# Fitting an antibody to a Pop8-like protein

A phenylalanine lay on one of the target's strands, within reach of both antibody chains and close to a patch of acidic side chains. The target was the ribonucleases P/MRP subunit Pop8-like domain-containing protein from Ceratobasidiaceae, and the binder was an antibody Fv.

Target sequence: MSKAKSRTLESPYHYIFLEVSPPTEHLSLRYAIQKALQQTFGITRAGIAVDILSEEGDSVVIRVVSEDAKYVVSALPTWSNPTMRVLKETPFLPSGDIIDE

Starting design: VH: QVQLVQSGGEVKKPGASVKVSCKASGYTSTYKYISWVRQAPGQGLEWMGWINLENGKTNYEQKFQGRVTMTTDTSTGTAYMELRSLTSDDTAVYYCARLRVFIIKSTMIMFMDVWGQGTTVTVSS VL: DIQLTQSPDSLAVSLGERATINCKSSQSLFNRYNQSSDLAWYQQKPGQPPKLLIYWVDLRASGVPDRFSGSGSGTDFTLTISSLQAEDVAVYYCQQSRQQRLTFGGGTKVDIK

Modelled complex:
Amino acid sequence: MSKAKSRTLESPYHYIFLEVSPPTEHLSLRYAIQKALQQTFGITRAGIAVDILSEEGDSVVIRVVSEDAKYVVSALPTWSNPTMRVLKETPFLPSGDIIDE
Amino acid sequence: QVQLVQSGGEVKKPGASVKVSCKASGYTSTYKYISWVRQAPGQGLEWMGWINLENGKTNYEQKFQGRVTMTTDTSTGTAYMELRSLTSDDTAVYYCARLRVFIIKSTMIMFMDVWGQGTTVTVSS
Amino acid sequence: DIQLTQSPDSLAVSLGERATINCKSSQSLFNRYNQSSDLAWYQQKPGQPPKLLIYWVDLRASGVPDRFSGSGSGTDFTLTISSLQAEDVAVYYCQQSRQQRLTFGGGTKVDIK
């Protein structure tokens, strides 16, 4: 049996860092994300849950279930208003008990 | 494409103040942060502080606390940095830069992806 | 406060050869709970403002050639130019932003041998 790790390889979530141009308010951004998924993968994947964790101008962090990350990363760059560029995807990010730096 | 345009160079006497302006050209006002950085002749980069353009919140480097004031004019979309009680050690090129910020909880990830052309401030008697 | 120490202060490299620039932090920039480090690299050519090259340790900014790469973790970080070009003659700075404060390294001047 392989050695168990305490690291995020078992994480239920992936975190995706986006550049959104132009900067887009929360509800419009949520709509754009759903539409990008729908146009790329059809109505089934339009229901993927996407949490917008923060927005600072055009800099956005979202969270998705790990198995859905590949669909989100593939779909978002296909949308054009706003453009959504994936800067980084990682399973390694804060839970509710993250110590502030 | 976004460009940051700064006010022109200035010559000041010791004890005076200088106020440098920084305005985004072709950029929307939804950018939230501007950082100020200076560079004395032949020296490296020195961070002075940042300002949140939406709420006016500032964070100054300790060295400048009490001498620097960073403000924004929402009517023109212009950021300002004022440095008071100038000495010859303040002779430098002053840059503004768009500070891109990712926030998760209280952790901030910050870097400067768009820079102004620089404003030369010379302090001489 | 976190201090960044760059080495070497200056570096001469033949065209087409590898250039390696080091940046060492006085404190770890790694947060186990965030699993992230915030280190950026800037290029400054004479008479010009700095330009962002690398952010988040290893991500190239838009338009930055593939020959630039970043690596490292914890306290030790590296900028590598895999095949130096004439246009790469510049001073390179590392930068961190832990605790909402920004700190630059002292810079590394890269010249052609």

Every structure and every verdict on binding here was computed, not measured. Each design was built on the best one so far, called the reference, and compared with it. Numbering runs sequentially along each chain; antibody residues carry VH or VL, and all others belong to the target.

At the start, that phenylalanine, F17, touched VH F102, VH I104 and VL W56. Basic VH side chains paired with the target's E19, E56 and D58.

## 1. VH Y33N/VL Q35L

Predicted affinity after VH Y33N/VL Q35L stood far below that of the reference. VH Y33, in CDR-H1, had hydrogen-bonded to E56, while VL Q35, in CDR-L1, only grazed T8. The mutant could not be placed reliably. Losing the tyrosine's reach is a plausible cause, but neither mutation was tested alone.

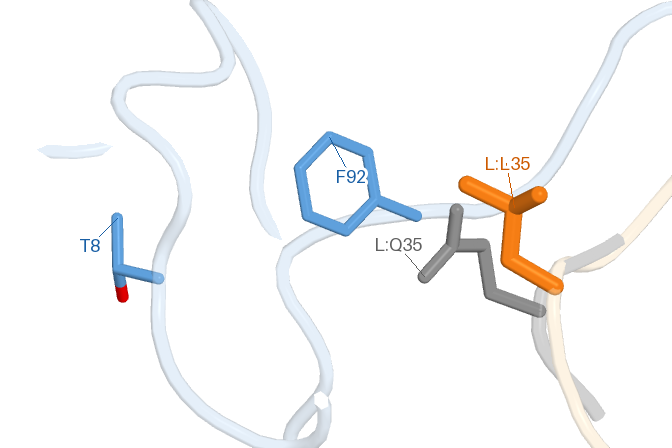
VL Q35L near T8 and F92, with the old side chain gray, the new one orange and target residues blue. Each close-up shows one of several predicted models, with close polar atoms joined by dashes; the description keeps to bonds found in a majority of the models.

## 2. VH I103K

When it came to VH I103K, modelled binding got better, and this became the reference. Like isoleucine, the lysine in CDR-H3 lay against E56 and made a backbone hydrogen bond to S54. Positive charge probably suited the acidic surroundings, though no salt bridge appeared. Elsewhere, VH S106 gained a hydrogen bond to D97, and VL L59 left K88.

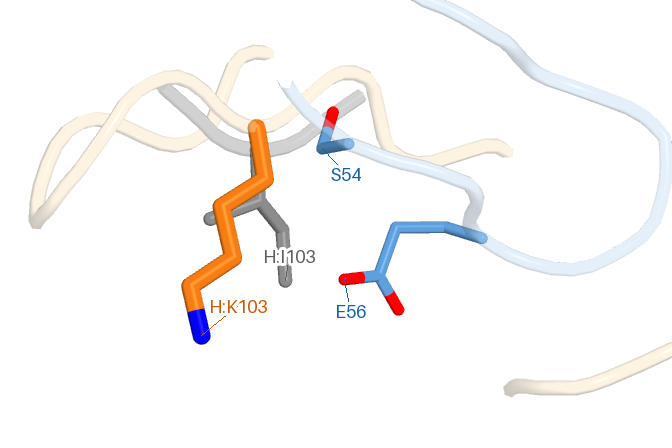
VH I103K beside target S54 and E56.

## 3. VH K103S

The verdict on VH K103S was that it was predicted to bind worse. Serine kept the lysine's contacts and even added a hydrogen bond to E56, but gave up the charge. The bond from VH S106 to D97 also went, and packing moved from I98 to P94. An extra hydrogen bond was apparently no substitute for a long, basic side chain.

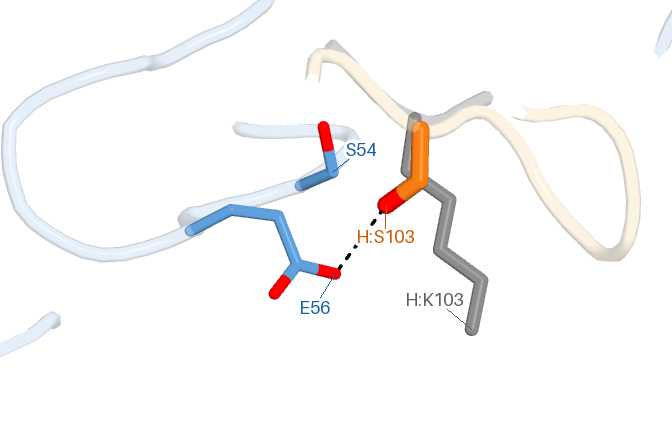
VH K103S beside target S54 and E56.

## 4. VH S106N/VL R32Y

Scoring placed VH S106N/VL R32Y below the reference. In CDR-H3, asparagine lost the serine's hydrogen bond to D97, while neither residue at VL 32 made lasting contact with the target. The missing bond may explain the drop, though the mutations' effects cannot be separated.

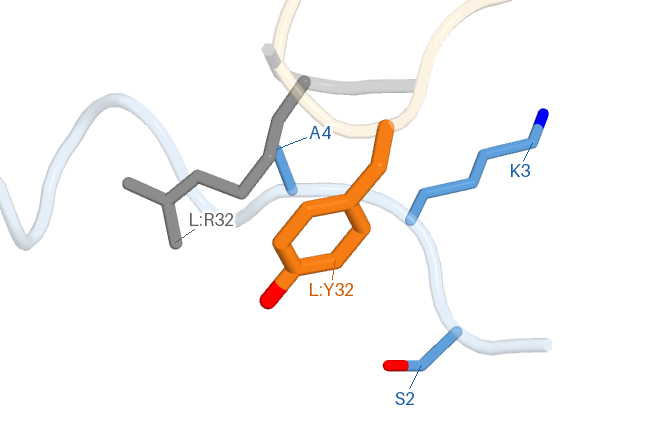
VL R32Y with target S2, K3 and A4.

## 5. VH K32E/VL W56Y

The VH K32E/VL W56Y variant's predicted engagement faded sharply, leaving no trustworthy model of the complex. VH K32 in CDR-H1 had formed a salt bridge with E56, which glutamate would tend to repel. VL W56 in CDR-L2 had covered F17 and K88 with a broader ring than tyrosine offers. Either loss could have been responsible.

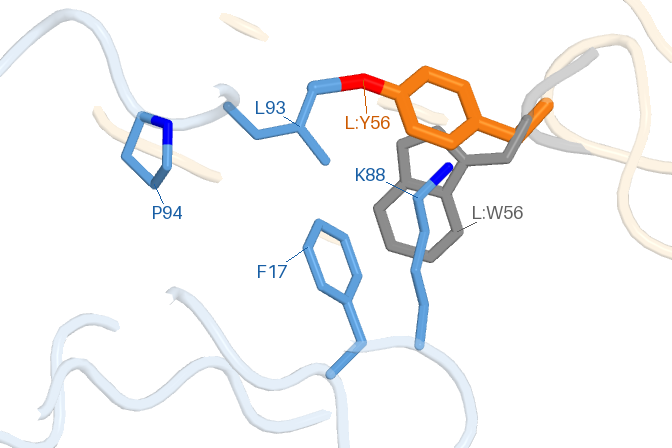
VL W56Y with target F17, K88, L93 and P94.

## 6. VH Y31N/VH R100K

Computed affinity after VH Y31N/VH R100K stood far above the reference, and both mutations were carried forward. VH 31 had no stable contact before or after. At VH 100, lysine preserved the salt bridges to E19 and D58 but dropped arginine's hydrogen bond to S59.

The antibody also shifted, giving up contacts with P94, D97 and I98 and bringing VH D113 near the like-charged E19. VL Y33 now rested on Y15 and made a backbone hydrogen bond to T90. This new seating may explain the gain, which cannot be assigned to either mutation alone.

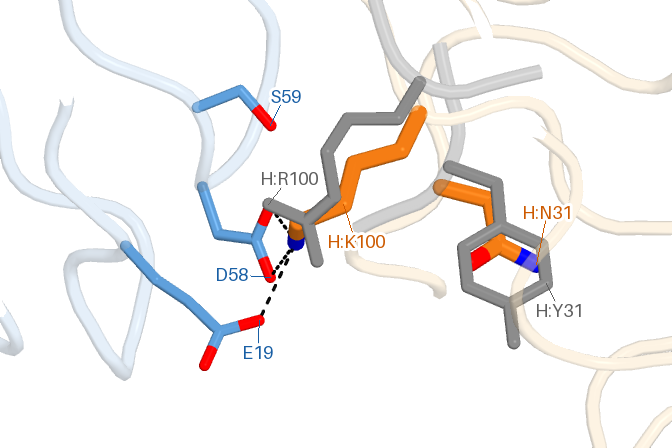
VH R100K and VH Y31N with target E19, D58 and S59.

## 7. VL Y33F

With VL Y33F, predicted binding got much worse. Removing the hydroxyl left this CDR-L1 ring on F92, but the antibody moved and the contacts with Y15 and T90 disappeared. Its neighbours let go too, VL N34 from F17 and VL Q35 from T90. A small change seemed to have unseated much of the loop.

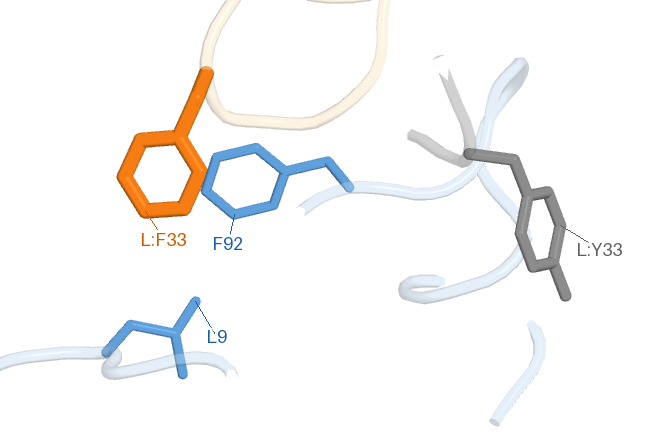
VL Y33F near target L9 and F92, with the old binder laid onto the new pose.

## 8. VH F102M

VH F102M was expected to bind far worse. The phenylalanine in CDR-H3 had nestled among F17, S59, V60, V61 and L87, and with methionine no dependable binding arrangement emerged. Methionine is hydrophobic too, so this patch probably needed the shape and rigidity of a ring.

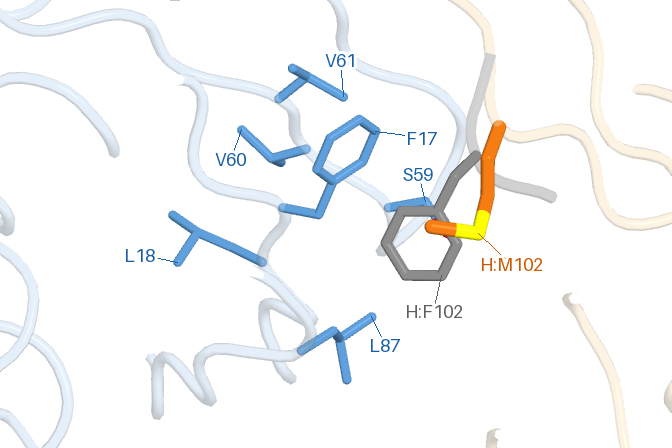
VH F102M among target F17, L18, S59, V60, V61 and L87.

## 9. VL Y33N

The calculation put VL Y33N below the reference. Asparagine held none of the tyrosine's contacts with Y15, F92 or T90, presumably being too small and polar to lie across the aromatic residues. The antibody shifted, and CDR-H3 picked up G96 and P94 while losing, among other contacts, the salt bridge from VH R98 to D58.

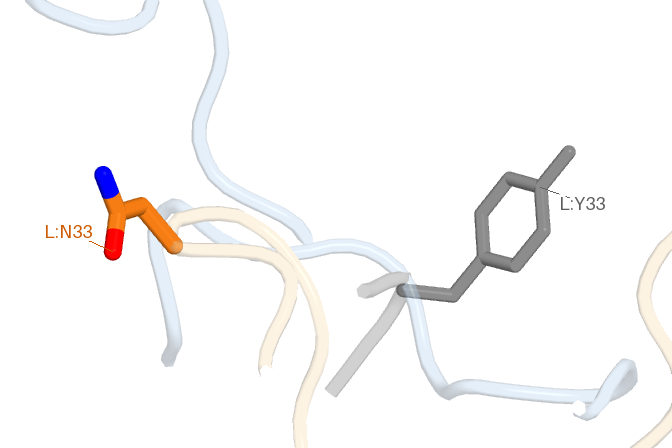
VL Y33N, with the old binder laid onto the new pose and no target residue close enough to draw.

## 10. VH S106F

Engagement by VH S106F likely weakened, according to the prediction. Serine only brushed E101, and the much larger ring did no more. The light chain gained polar contacts with T90 and K88, but VH R98 lost D58 and VL Y33 lost Y15, suggesting an unfavorable trade away from the mutation.

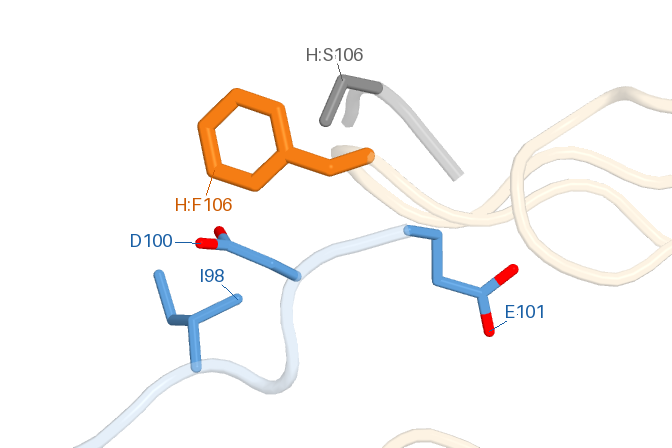
VH S106F near target I98, D100 and E101.

## 11. VL N34I

Predicted affinity after VL N34I rose above the reference, and this design took its place. Both residues at this CDR-L1 position leaned on F17 and made a backbone hydrogen bond to K88. The likely advantage was chemical: a hydrocarbon side chain suits a phenyl ring better than a polar amide, which is costly to take out of water.

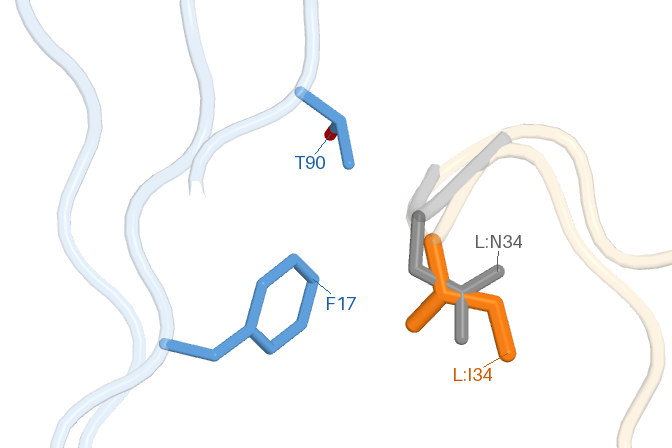
VL N34I beside target F17 and T90.

## 12. VH S29F/VL Y33F

As for VH S29F/VL Y33F, modelled binding stayed about where it was. VH F29 just reached P23, where serine had made no regular contact. VL F33 lost the tyrosine's contact with F92 and the hydrogen bond it by now made to D100, but kept Y15 and the backbone bond to T90. That may explain the contrast with design 7, although either VL I34 or VH F29 could have compensated.

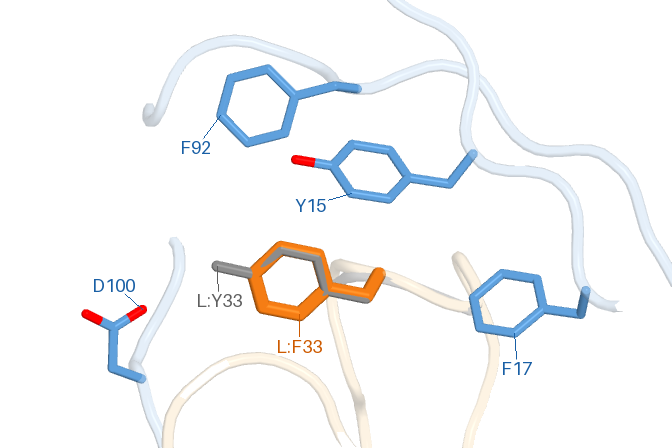
VL Y33F with target Y15, F17, F92 and D100.

## 13. VL Y33N

On this reference, VL Y33N was predicted to bind far worse. The contacts with Y15, F92, T90 and D100 gave way to glancing touches on F17, T90 and I99. Even with isoleucine next door, the position appeared to need a ring.

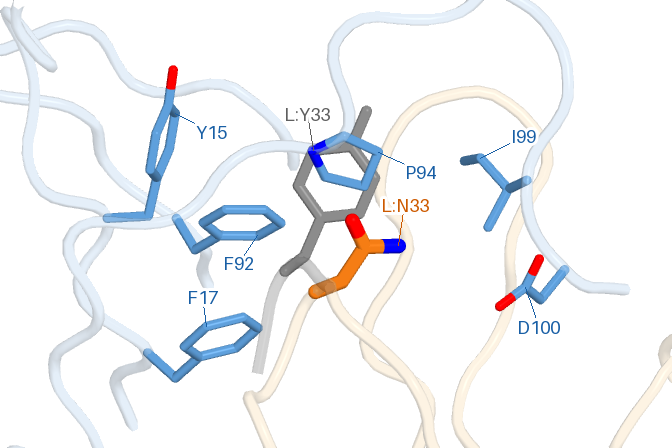
VL Y33N with target residues including Y15, F17, F92 and I99.

## 14. VL R32E

Scoring left VL R32E about level with the reference, which was retained. Arginine had touched F92 and formed a salt bridge with D100. Glutamate lost that bridge but lay along F92, P94, S95 and I98 and hydrogen-bonded to S95, perhaps an even exchange.

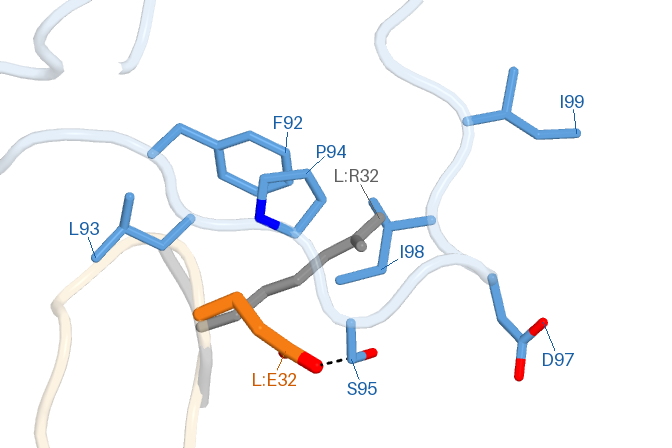
VL R32E with target residues including F92, P94, S95 and I98.

## 15. VH I104V

The VH I104V variant's computed engagement remained steady, and it was not adopted. Valine kept the contacts with F17 and V61 and also touched Y15. Either branched hydrophobic side chain seemed adequate at this CDR-H3 position.

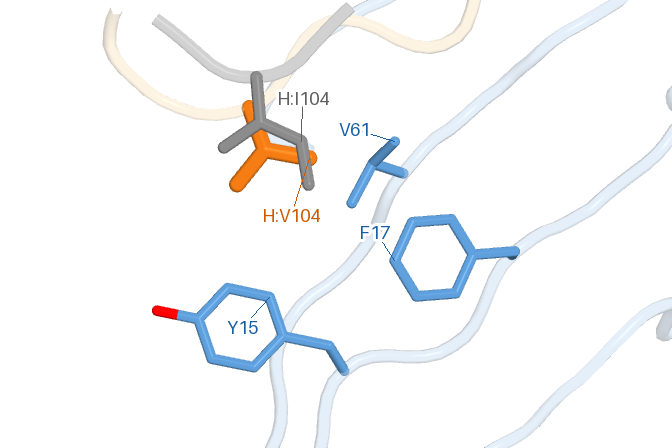
VH I104V against target Y15, F17 and V61.

## 16. VL R101T

Expected affinity after VL R101T stood about level with the reference, so arginine stayed. Neither side chain at this CDR-L3 position held on to the target, consistent with the neutral result.

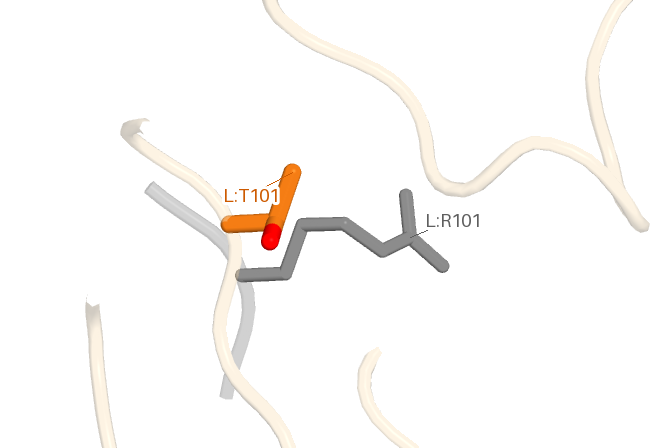
VL R101T, with no target residue near enough to show.

## 17. VH I104V/VL Y33F

With VH I104V/VL Y33F, predicted binding got worse. VH V104 kept V61 but lost F17. VL F33 still lay against Y15 and F92, without the hydrogen bonds to T90 and D100, and VL I34 lost its backbone bond to K88. Since valine alone had been neutral, the missing hydroxyl or the combination was probably to blame.

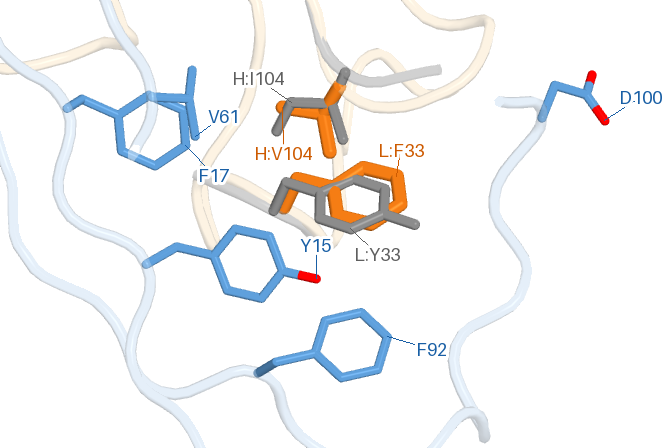
VL Y33F and VH I104V with target Y15, F17, V61, F92 and D100.

## 18. VH M112L

VH M112L was predicted to bind about the same, and the reference was unchanged. Neither methionine nor leucine at this CDR-H3 position made persistent contact with the target.

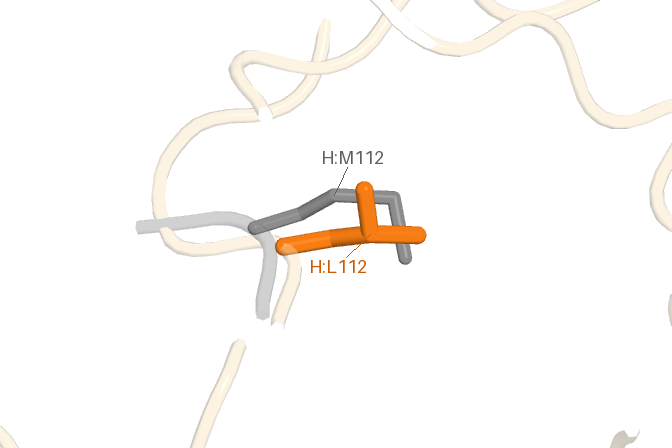
VH M112L, with no target residue within drawing distance.

## What the predictions favor

The best overall was design 11, carrying VH Y31N/VH R100K/VH I103K/VL N34I. Its predicted binding was far better than at the start, and its interface was modelled with confidence.

Final design: VH: QVQLVQSGGEVKKPGASVKVSCKASGYTSTNKYISWVRQAPGQGLEWMGWINLENGKTNYEQKFQGRVTMTTDTSTGTAYMELRSLTSDDTAVYYCARLKVFKIKSTMIMFMDVWGQGTTVTVSS VL: DIQLTQSPDSLAVSLGERATINCKSSQSLFNRYIQSSDLAWYQQKPGQPPKLLIYWVDLRASGVPDRFSGSGSGTDFTLTISSLQAEDVAVYYCQQSRQQRLTFGGGTKVDIK

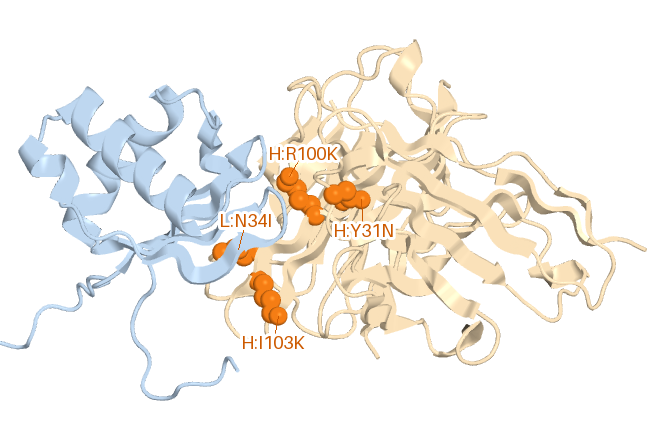
The final complex, with the target pale blue, the binder pale orange and side chains that differ from the start as orange spheres.

Around the target's F17, the predictions favor hydrophobic cover: an aromatic ring at VH 102, isoleucine or valine at VH 104, and isoleucine over asparagine at VL 34. Along the acidic patch of E19, E56 and D58, they favor basic partners, with lysines at VH 100 and VH 103 alongside VH R98. VH K32, VH Y33 and VL W56 also look worth keeping, though each was only changed as part of a pair.

At VL 33, tyrosine is the most dependable choice, spanning Y15 and F92 and hydrogen-bonding to T90 and D100. Every replacement that lost the backbone bond to T90 fared worse.

The predictions argue against removing interface rings, putting an acid opposite E56, or enlarging VH S106. They also favor looking beyond the mutated residue, because even conservative changes came with shifts across the interface.